# Designing a nanobody against a Roseburia response regulator

The target is a response regulator from Roseburia, or possibly one domain of it.

Target sequence: MCILIYEEDRKRRTMLERTIMQYERKKEFAIKVKSFDDAQEAFLHAQQNHIEAAFISMEDRYGHGFFLAKKLKKKNPHLNLIPMSMEPRFEKELMNMHISGYLAGLCTKGKILEELENLRY

Starting nanobody, numbered sequentially along the chain: QVKLQQSGGGLVQPGGSLRLSCAASESIDGDYLLGWYRQAPGNQRELVATIFSDGIINYADSVKGRFTISRDNAKNTVYLQMNNLEPGDTAVYYCNLYIDGESDEFVSYWGQGTQVTVSS

In silico complex, binder last:
């Protein structure tokens, strides 16, 4: 399983990576995670690699996160898309994209693990 | 290569209004994000308001209810109507076009910037 993370905040990005790695240790299958603070680099990675899930911040400085999410879902309609936002953003539009989950508010280990359990293979 | 020409701006008293315009040199096909960003001295450039090619709009929390973004596709122009201006709105305002290129790369074009000053 390959997971992509797009998050400008280094602390939240690291927390996501560590939580996914801890989750992997309890599973019968390997999970590879690749994280980015730049939307262009995240998109290039997804063009060259198969991605099963993407955790994408909606609170980046220039609003590129939502643009990235739309591009990734258009390329792969089966992508498990998990938007992340402290404040409500694009809620109606994201629901229309058939998202797999949503990390609302403070990103905690428990919320991340719940979303990981909901991924579709 | 797309060029963005900005107009509008200037000096206004608190509570006043201004309208910013940004004209693209050509029509934009495909998926894009177009909008307004601002930078005050000593601060990072921040999002103000954006509109996607499909009409989805996003505002910074600080301007919701006061600013309105709109688009005239026939003129390849985006507008920012700024009402009830406050001294904290003082900044250089930039238009930006963020577009998906043909080679699956993202390309960014910036306008020249327009000063908005809100002073009593």
């Amino acid at each position: 399983m390959c997971i992509l993370i797009y998050e400008e905040d280094r602390k939240r990005r690291t927390m996501l990576e560590r939580t996914i790695m801890q989750y992997e240790r309890k599973k019968e299958f390997a999970i590879k995670v690749k994280s980015f603070d730049d939307a262009q680099e995240a998109f290039l990675h997804a063009q060259q690699n198969h991605i099963e899930a993407a955790f994408i911040s909606m609170e980046d400085r220039y609003g590129h996160g939502f643009f990235l999410a739309k591009k990734l879902k258009k390329k792969n309609p089966h992508l498990n898309l998990i938007p992340m936002s402290m404040e409500p953003r694009f809620e109606k539009e994201l629901m229309n994209m058939h998202i797999s989950g949503y990390l609302a508010g403070l990103c905690t280990k428990g919320k991340i693990l719940e979303e990981l359990e909901n991924l579709r293979y | 290569q797309v060029k963005l020409q900005q107009s509008g701006g200037g000096l206004v008293q608190p509570g006043g209004s201004l309208r910013l315009s940004c004209a693209a040199s050509e029509s934009i096909d495909g998926d894009y994000l177009l909008g307004w960003y601002r930078q005050a001295p000593g601060n990072q450039r921040e999002l103000v308001a954006t509109i996607f090619s499909d009409g989805i709009i996003n505002y910074a929390d600080s301007v919701k209810g006061r600013f309105t973004i709109s688009r005239d596709n026939a003129k390849n122009t985006v507008y920012l109507q700024m009402n009830n201006l406050e001294p904290g709105d003082t900044a250089v305002y930039y238009c930006n076009l963020y577009i998906d290129g043909e080679s699956d790369e993202f390309v960014s074009y910036w306008g020249q910037g327009t000063q908005v000053t809100v002073s009593s």

All structures and effects here are computed, from comparisons of predicted interfaces, and none is measured.

1. Y98K, in CDR3, makes computed binding go down sharply. The binder's Tyr98 lies against the target's His64 and Phe67, whereas the lysine mutant cannot be docked reliably. A flexible, charged chain is probably a poor substitute for a ring on this aromatic surface.

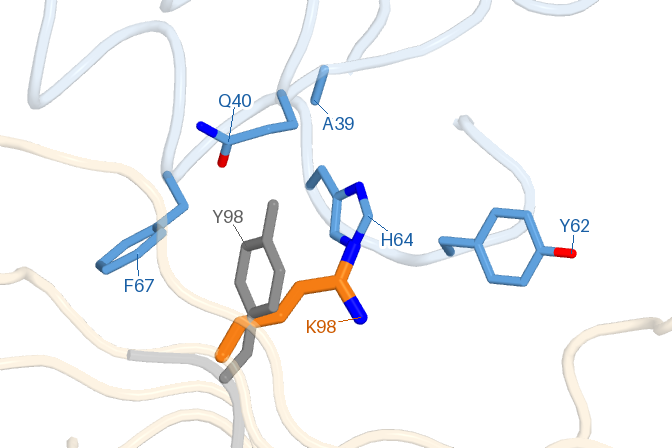
Y98K near target Ala39, Gln40, Tyr62, His64 and Phe67, with the old side chain gray, the new one orange and target residues blue. Throughout, dashed lines are the polar contacts of just the one model drawn; a bond that most other predictions lack is treated as absent in the text.

2. With L33V, in CDR1, the modelled interface deteriorates badly. The binder's Leu33 only grazes target Tyr62, Gly63, His64 and Phe67, yet valine leaves the complex without a dependable arrangement. Such light contacts do not explain the loss, though leucine may help support its neighbours.

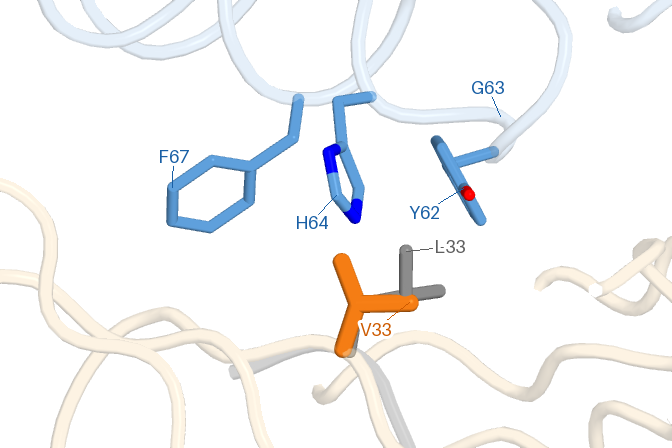
L33V beside target Tyr62, Gly63, His64 and Phe67.

3. Y98F is predicted to boost binding. The CDR3 ring still rests on target His64 and Phe67, and all it loses is the hydroxyl. I infer that the site suits a nonpolar ring and offers that polar group little in return. This mutant becomes the parent sequence.

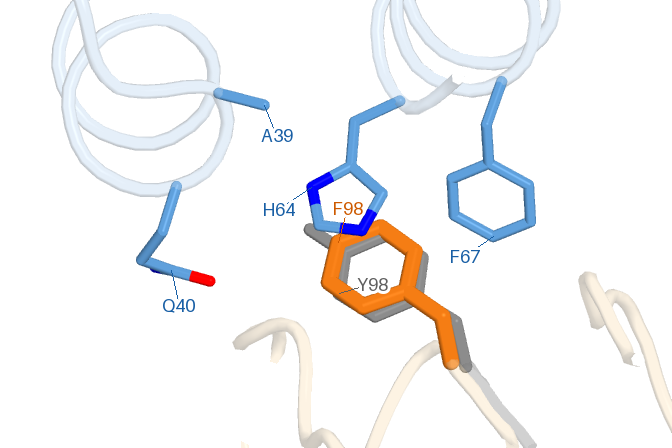
Y98F among target Ala39, Gln40, His64 and Phe67.

4. F98Y and F106S, both in CDR3, send computed binding far down. The restored tyrosine keeps the same partners. The binder's Phe106, however, nestles among target Ala39, Gln40, Phe43, Phe67 and Lys71, with a backbone hydrogen bond to Gln40, and serine retains only a hydrogen bond to that glutamine. Binder Asp31 also loses its salt bridges to target Lys71 and Lys74, while binder Asp61 comes close to the like-charged target Glu87. Mutant 3 suggests that the tyrosine costs something, and the missing ring at 106 probably adds to it.

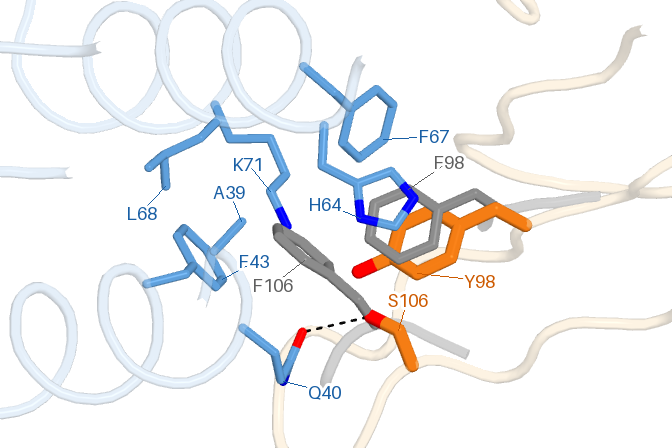
F106S and F98Y with target Ala39, Gln40, Phe43, His64, Phe67, Leu68 and Lys71.

5. Pairing D31Y in CDR1 with E105Q in CDR3 is predicted to diminish binding greatly. In the parent sequence, Asp31 touches target Phe67 and pairs with Lys71 and Lys74, while Glu105 merely brushes target Gln40. The mutant has no trustworthy binding mode. Tyrosine cannot form those salt bridges, but this pair alone cannot tell us which edit is responsible.

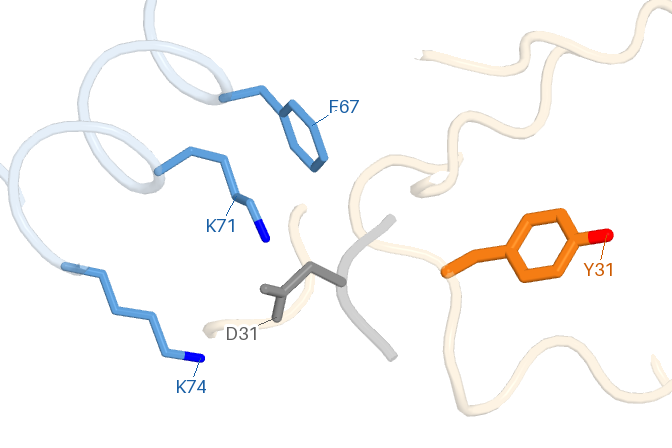
D31Y laid onto the parent's pose, near target Phe67, Lys71 and Lys74.

6. The modelled interface deteriorates severely with F98T and F106T. These CDR3 rings flank the target's Phe67, one also reaching His64 and the other Phe43, and without them no convincing complex emerges. Small, polar threonines presumably cannot cover the same surface, although the separate costs are unknown.

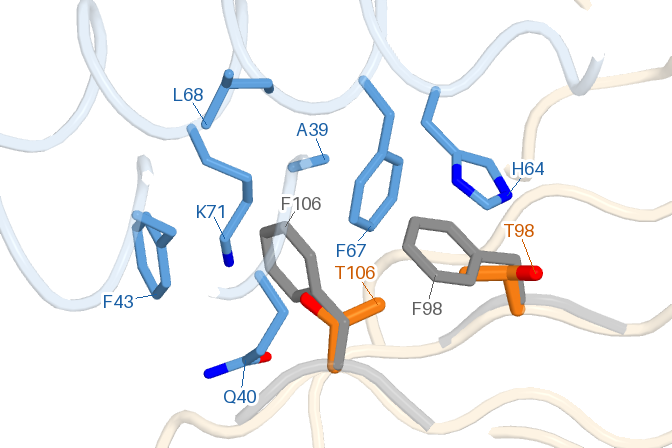
F106T and F98T laid onto the parent's pose, with target Ala39, Gln40, Phe43, His64, Phe67, Leu68 and Lys71.

7. F106R brings a large drop in computed binding. Arginine keeps only a glancing contact with target Gln40, giving up the rest of the phenylalanine's site. New contacts from binder Leu33 to target His64 and Phe67, and from binder Gln44 to target Arg61, do not compensate. This single edit shows that position 106 matters in itself, most likely because the site needs a hydrophobic ring.

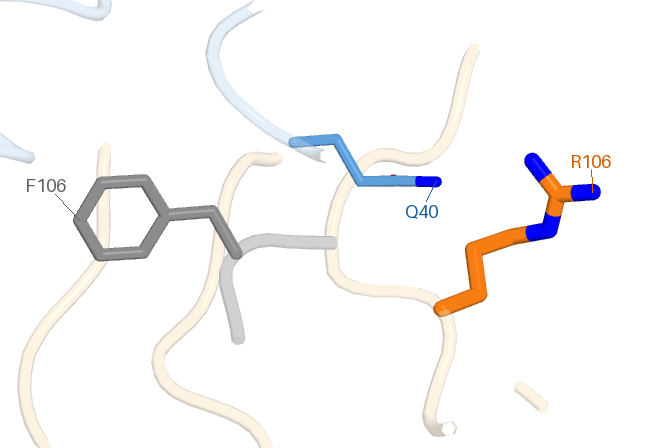
F106R near target Gln40, with the old binder laid onto the new pose.

8. D31E, in CDR1, is predicted to diminish binding. Glutamate still touches target Phe67, but the salt bridges to Lys71 and Lys74 disappear. The charge is unchanged, so the extra methylene probably carries the carboxylate out of position.

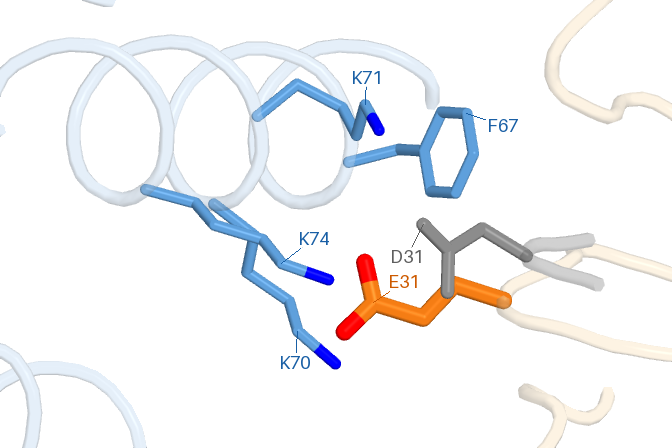
D31E near target Phe67, Lys70, Lys71 and Lys74.

9. With Y32V, computed binding goes down steeply. Old and new side chains alike only skim target Phe67, so the effect seems indirect. Binder Asp31 loses target Lys74 and binder Phe106 loses target Ala39, while binder Leu33, Phe98 and Asp100 pick up other contacts. A β-branched residue here may reshape CDR1.

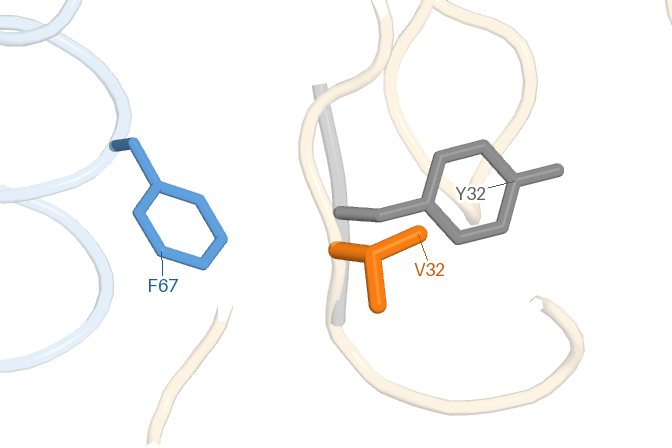
Y32V beside target Phe67.

10. I56R, in CDR2, makes the modelled interface deteriorate markedly. The binder's Ile56 sits against target Phe66, Phe90 and Glu93, and the arginine mutant finds no reliable placement. Although arginine could in principle pair with Glu93, compact hydrophobic contact with the rings appears to matter more.

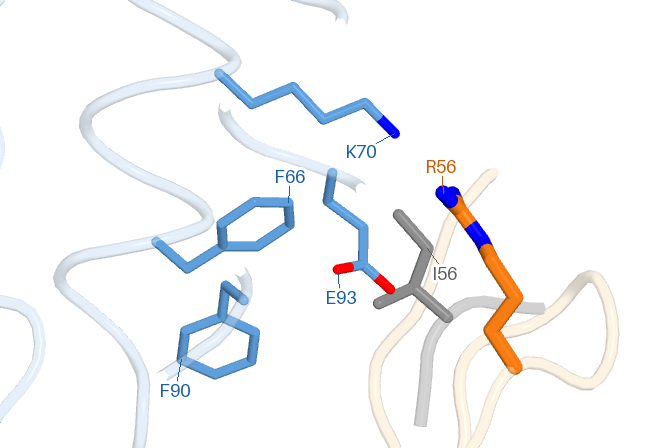
I56R among target Phe66, Lys70, Phe90 and Glu93.

11. D31A in CDR1, together with N58Q in CDR2, is predicted to diminish binding heavily. Alanine removes the charge that pairs with target Lys71 and Lys74, and glutamine lengthens a side chain resting on target Phe90. The resulting complex is too uncertain to read. Losing the aspartate is a plausible cause, given mutant 8, but the glutamine may contribute.

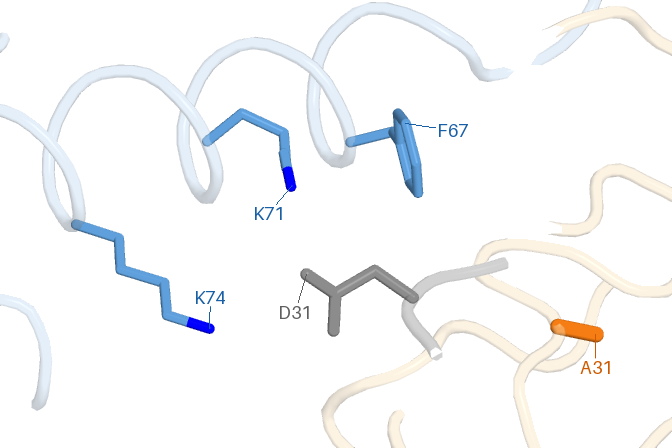
D31A laid onto the parent's pose, near target Phe67, Lys71 and Lys74.

12. With N58D in CDR2 and G101A in CDR3, computed binding goes up. Aspartate keeps the asparagine's contact with target Phe90 and adds a salt bridge to Arg89 in the same loop, supplying charge with little change of shape. Neither glycine nor alanine at 101 touches the target consistently. The salt bridge is the visible gain, but alanine could also stiffen CDR3, and the two are not separated. Both edits pass into the parent sequence.

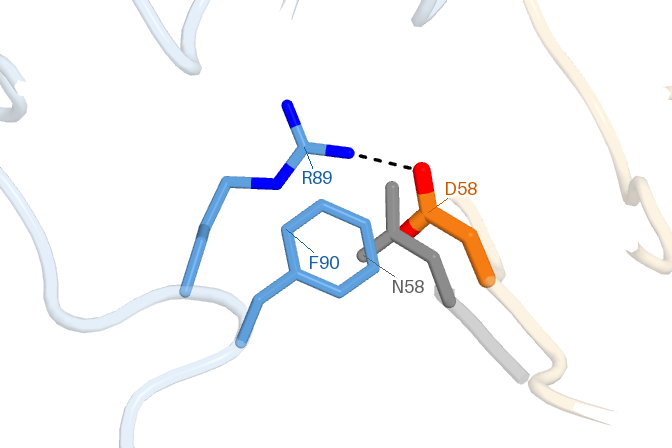
N58D beside target Arg89 and Phe90.

13. L33H in CDR1 and F98V in CDR3 cause a large deterioration of the modelled interface. Histidine settles against target Phe67, and valine touches Gly63 and Phe67 but loses His64. The whole nanobody shifts: its Asp31 trades target Phe67 and Lys71 for Lys70, and its Leu47 meets target Arg89 and Phe90. Either edit could disturb the seating, since both positions face the same stretch of target.

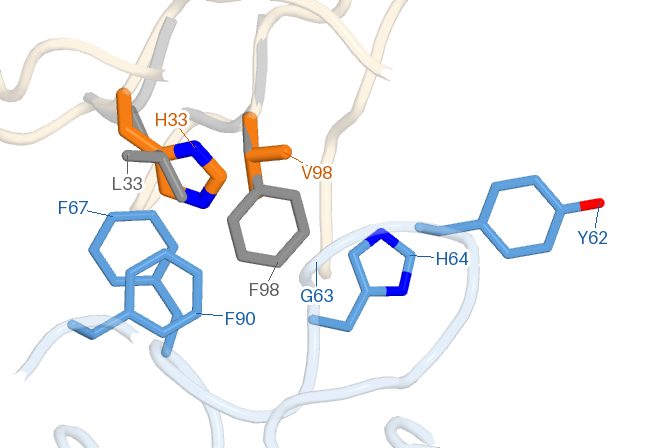
F98V and L33H with target Tyr62, Gly63, His64, Phe67 and Phe90, the old binder laid onto the new pose.

14. Computed binding goes down drastically with I56G in CDR2 and F98E in CDR3. Glycine strips away the side chain covering target Phe66 and Phe90, while glutamate brings a charge to the site by His64 and Phe67. No credible docking remains. Both edits remove hydrophobic contact, and their shares cannot be assigned.

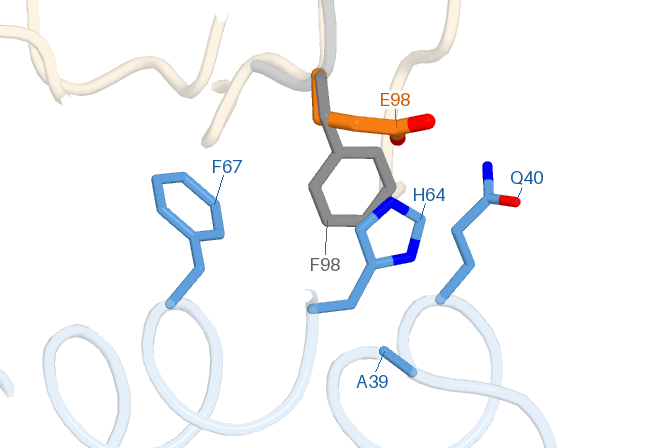
F98E laid onto the parent's pose, near target Ala39, Gln40, His64 and Phe67.

15. Y32H in CDR1 and F52H in CDR2 leave computed binding about level. Binder His32 skims target Phe67 as the tyrosine did. Binder His52 keeps the phenylalanine's contacts with target Phe66 and Phe67, loses Phe90 and gains a hydrogen bond to Lys70. Elsewhere, binder Phe106 loses target Ala39. Keeping flat rings may be what makes the pair tolerable, and the parent sequence stays unchanged.

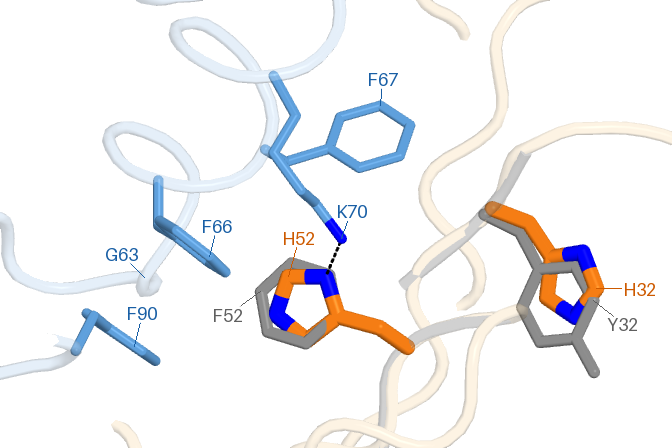
F52H and Y32H with target Gly63, Phe66, Phe67, Lys70 and Phe90.

16. The modelled interface improves with E105Q alone. This CDR3 residue stays peripheral, its faint contact moving from target Phe43 to Gln40. Next door, binder Asp104 gains contact with target Phe43, while binder Phe106 loses target Leu68. The contacts give no clear explanation, though removing a charge from an acidic loop may let it settle better. The edit joins the parent sequence, and its effect here points to D31Y as the likelier problem in mutant 5.

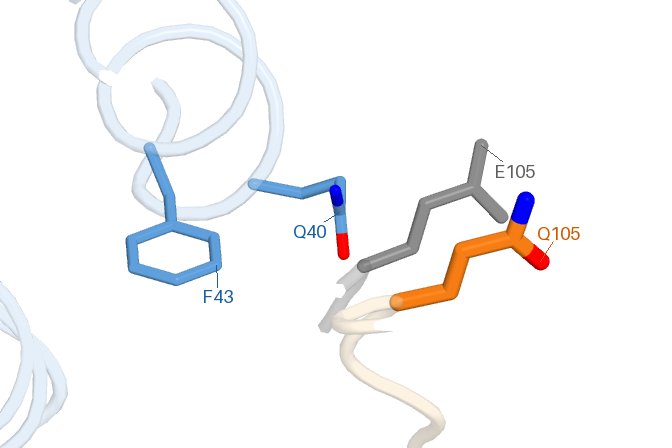
E105Q near target Gln40 and Phe43.

17. D100M, in CDR3, is predicted to diminish binding. Methionine still touches target Lys71 and reaches Phe43, but it gives up the aspartate's salt bridge to that lysine, and binder Asp104 loses its own contact with Phe43. Charge pairing seems worth more here than added hydrophobic surface.

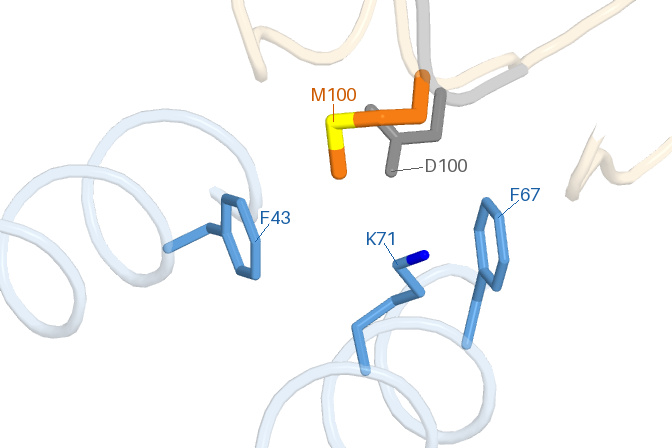
D100M among target Phe43, Phe67 and Lys71.

18. S103D makes no appreciable difference to computed binding. Neither serine nor aspartate at this CDR3 position holds a lasting contact with the target, so the added charge apparently finds no partner. The edit is not carried forward.

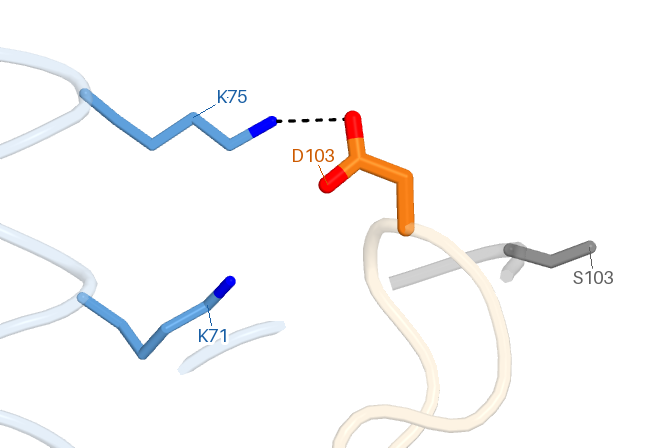
S103D with target Lys71 and Lys75.

The best design overall is mutant 16, which carries N58D, Y98F, G101A and E105Q and is predicted to bind far better than the start, through a confidently modelled interface.

Final sequence: QVKLQQSGGGLVQPGGSLRLSCAASESIDGDYLLGWYRQAPGNQRELVATIFSDGIIDYADSVKGRFTISRDNAKNTVYLQMNNLEPGDTAVYYCNLFIDAESDQFVSYWGQGTQVTVSS

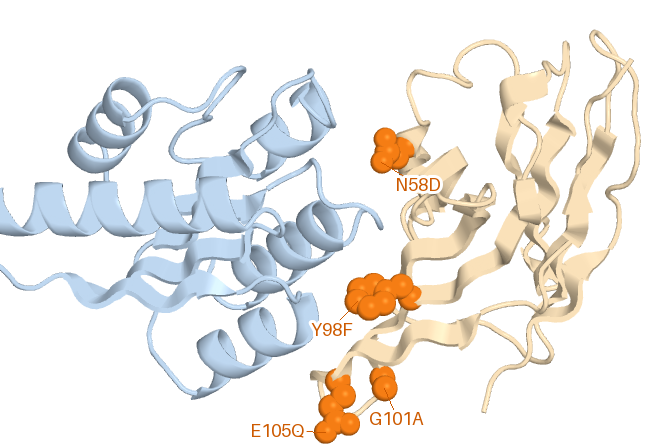
The whole final complex, with the target pale blue, the binder pale orange and side chains that differ from the start as orange spheres.

For this target, the predictions favor a hydrophobic centre built around its Phe67. The binder does best with phenylalanine at 98, against target His64 and Phe67, and at 106, among target Ala39, Gln40, Phe43, Phe67 and Lys71. Binder Ile56 and a ring at 52 cover the patch around target Phe66 and Phe90. Framework Tyr37, Arg45 and Trp110 surround the target's Tyr62, though no edit tests them.

Around that centre, the predictions favor aspartates facing the target's basic residues. Binder Asp31 pairs with Lys71 and Lys74, Asp100 with Lys71, and Asp58, introduced alongside Ala101, with Arg89. The untested Asp54 and Asp104 reach target Lys70 and Lys75. Placement matters more than net charge, since an extra acid at binder position 103 adds nothing and neutral glutamine is preferred at 105.

The changes to avoid are charged or small side chains at binder positions 56, 98 and 106, lengthening or replacing Asp31, neutralising Asp100, and valine at 32 or 33, where even lightly contacting residues prove costly to alter this way in the models.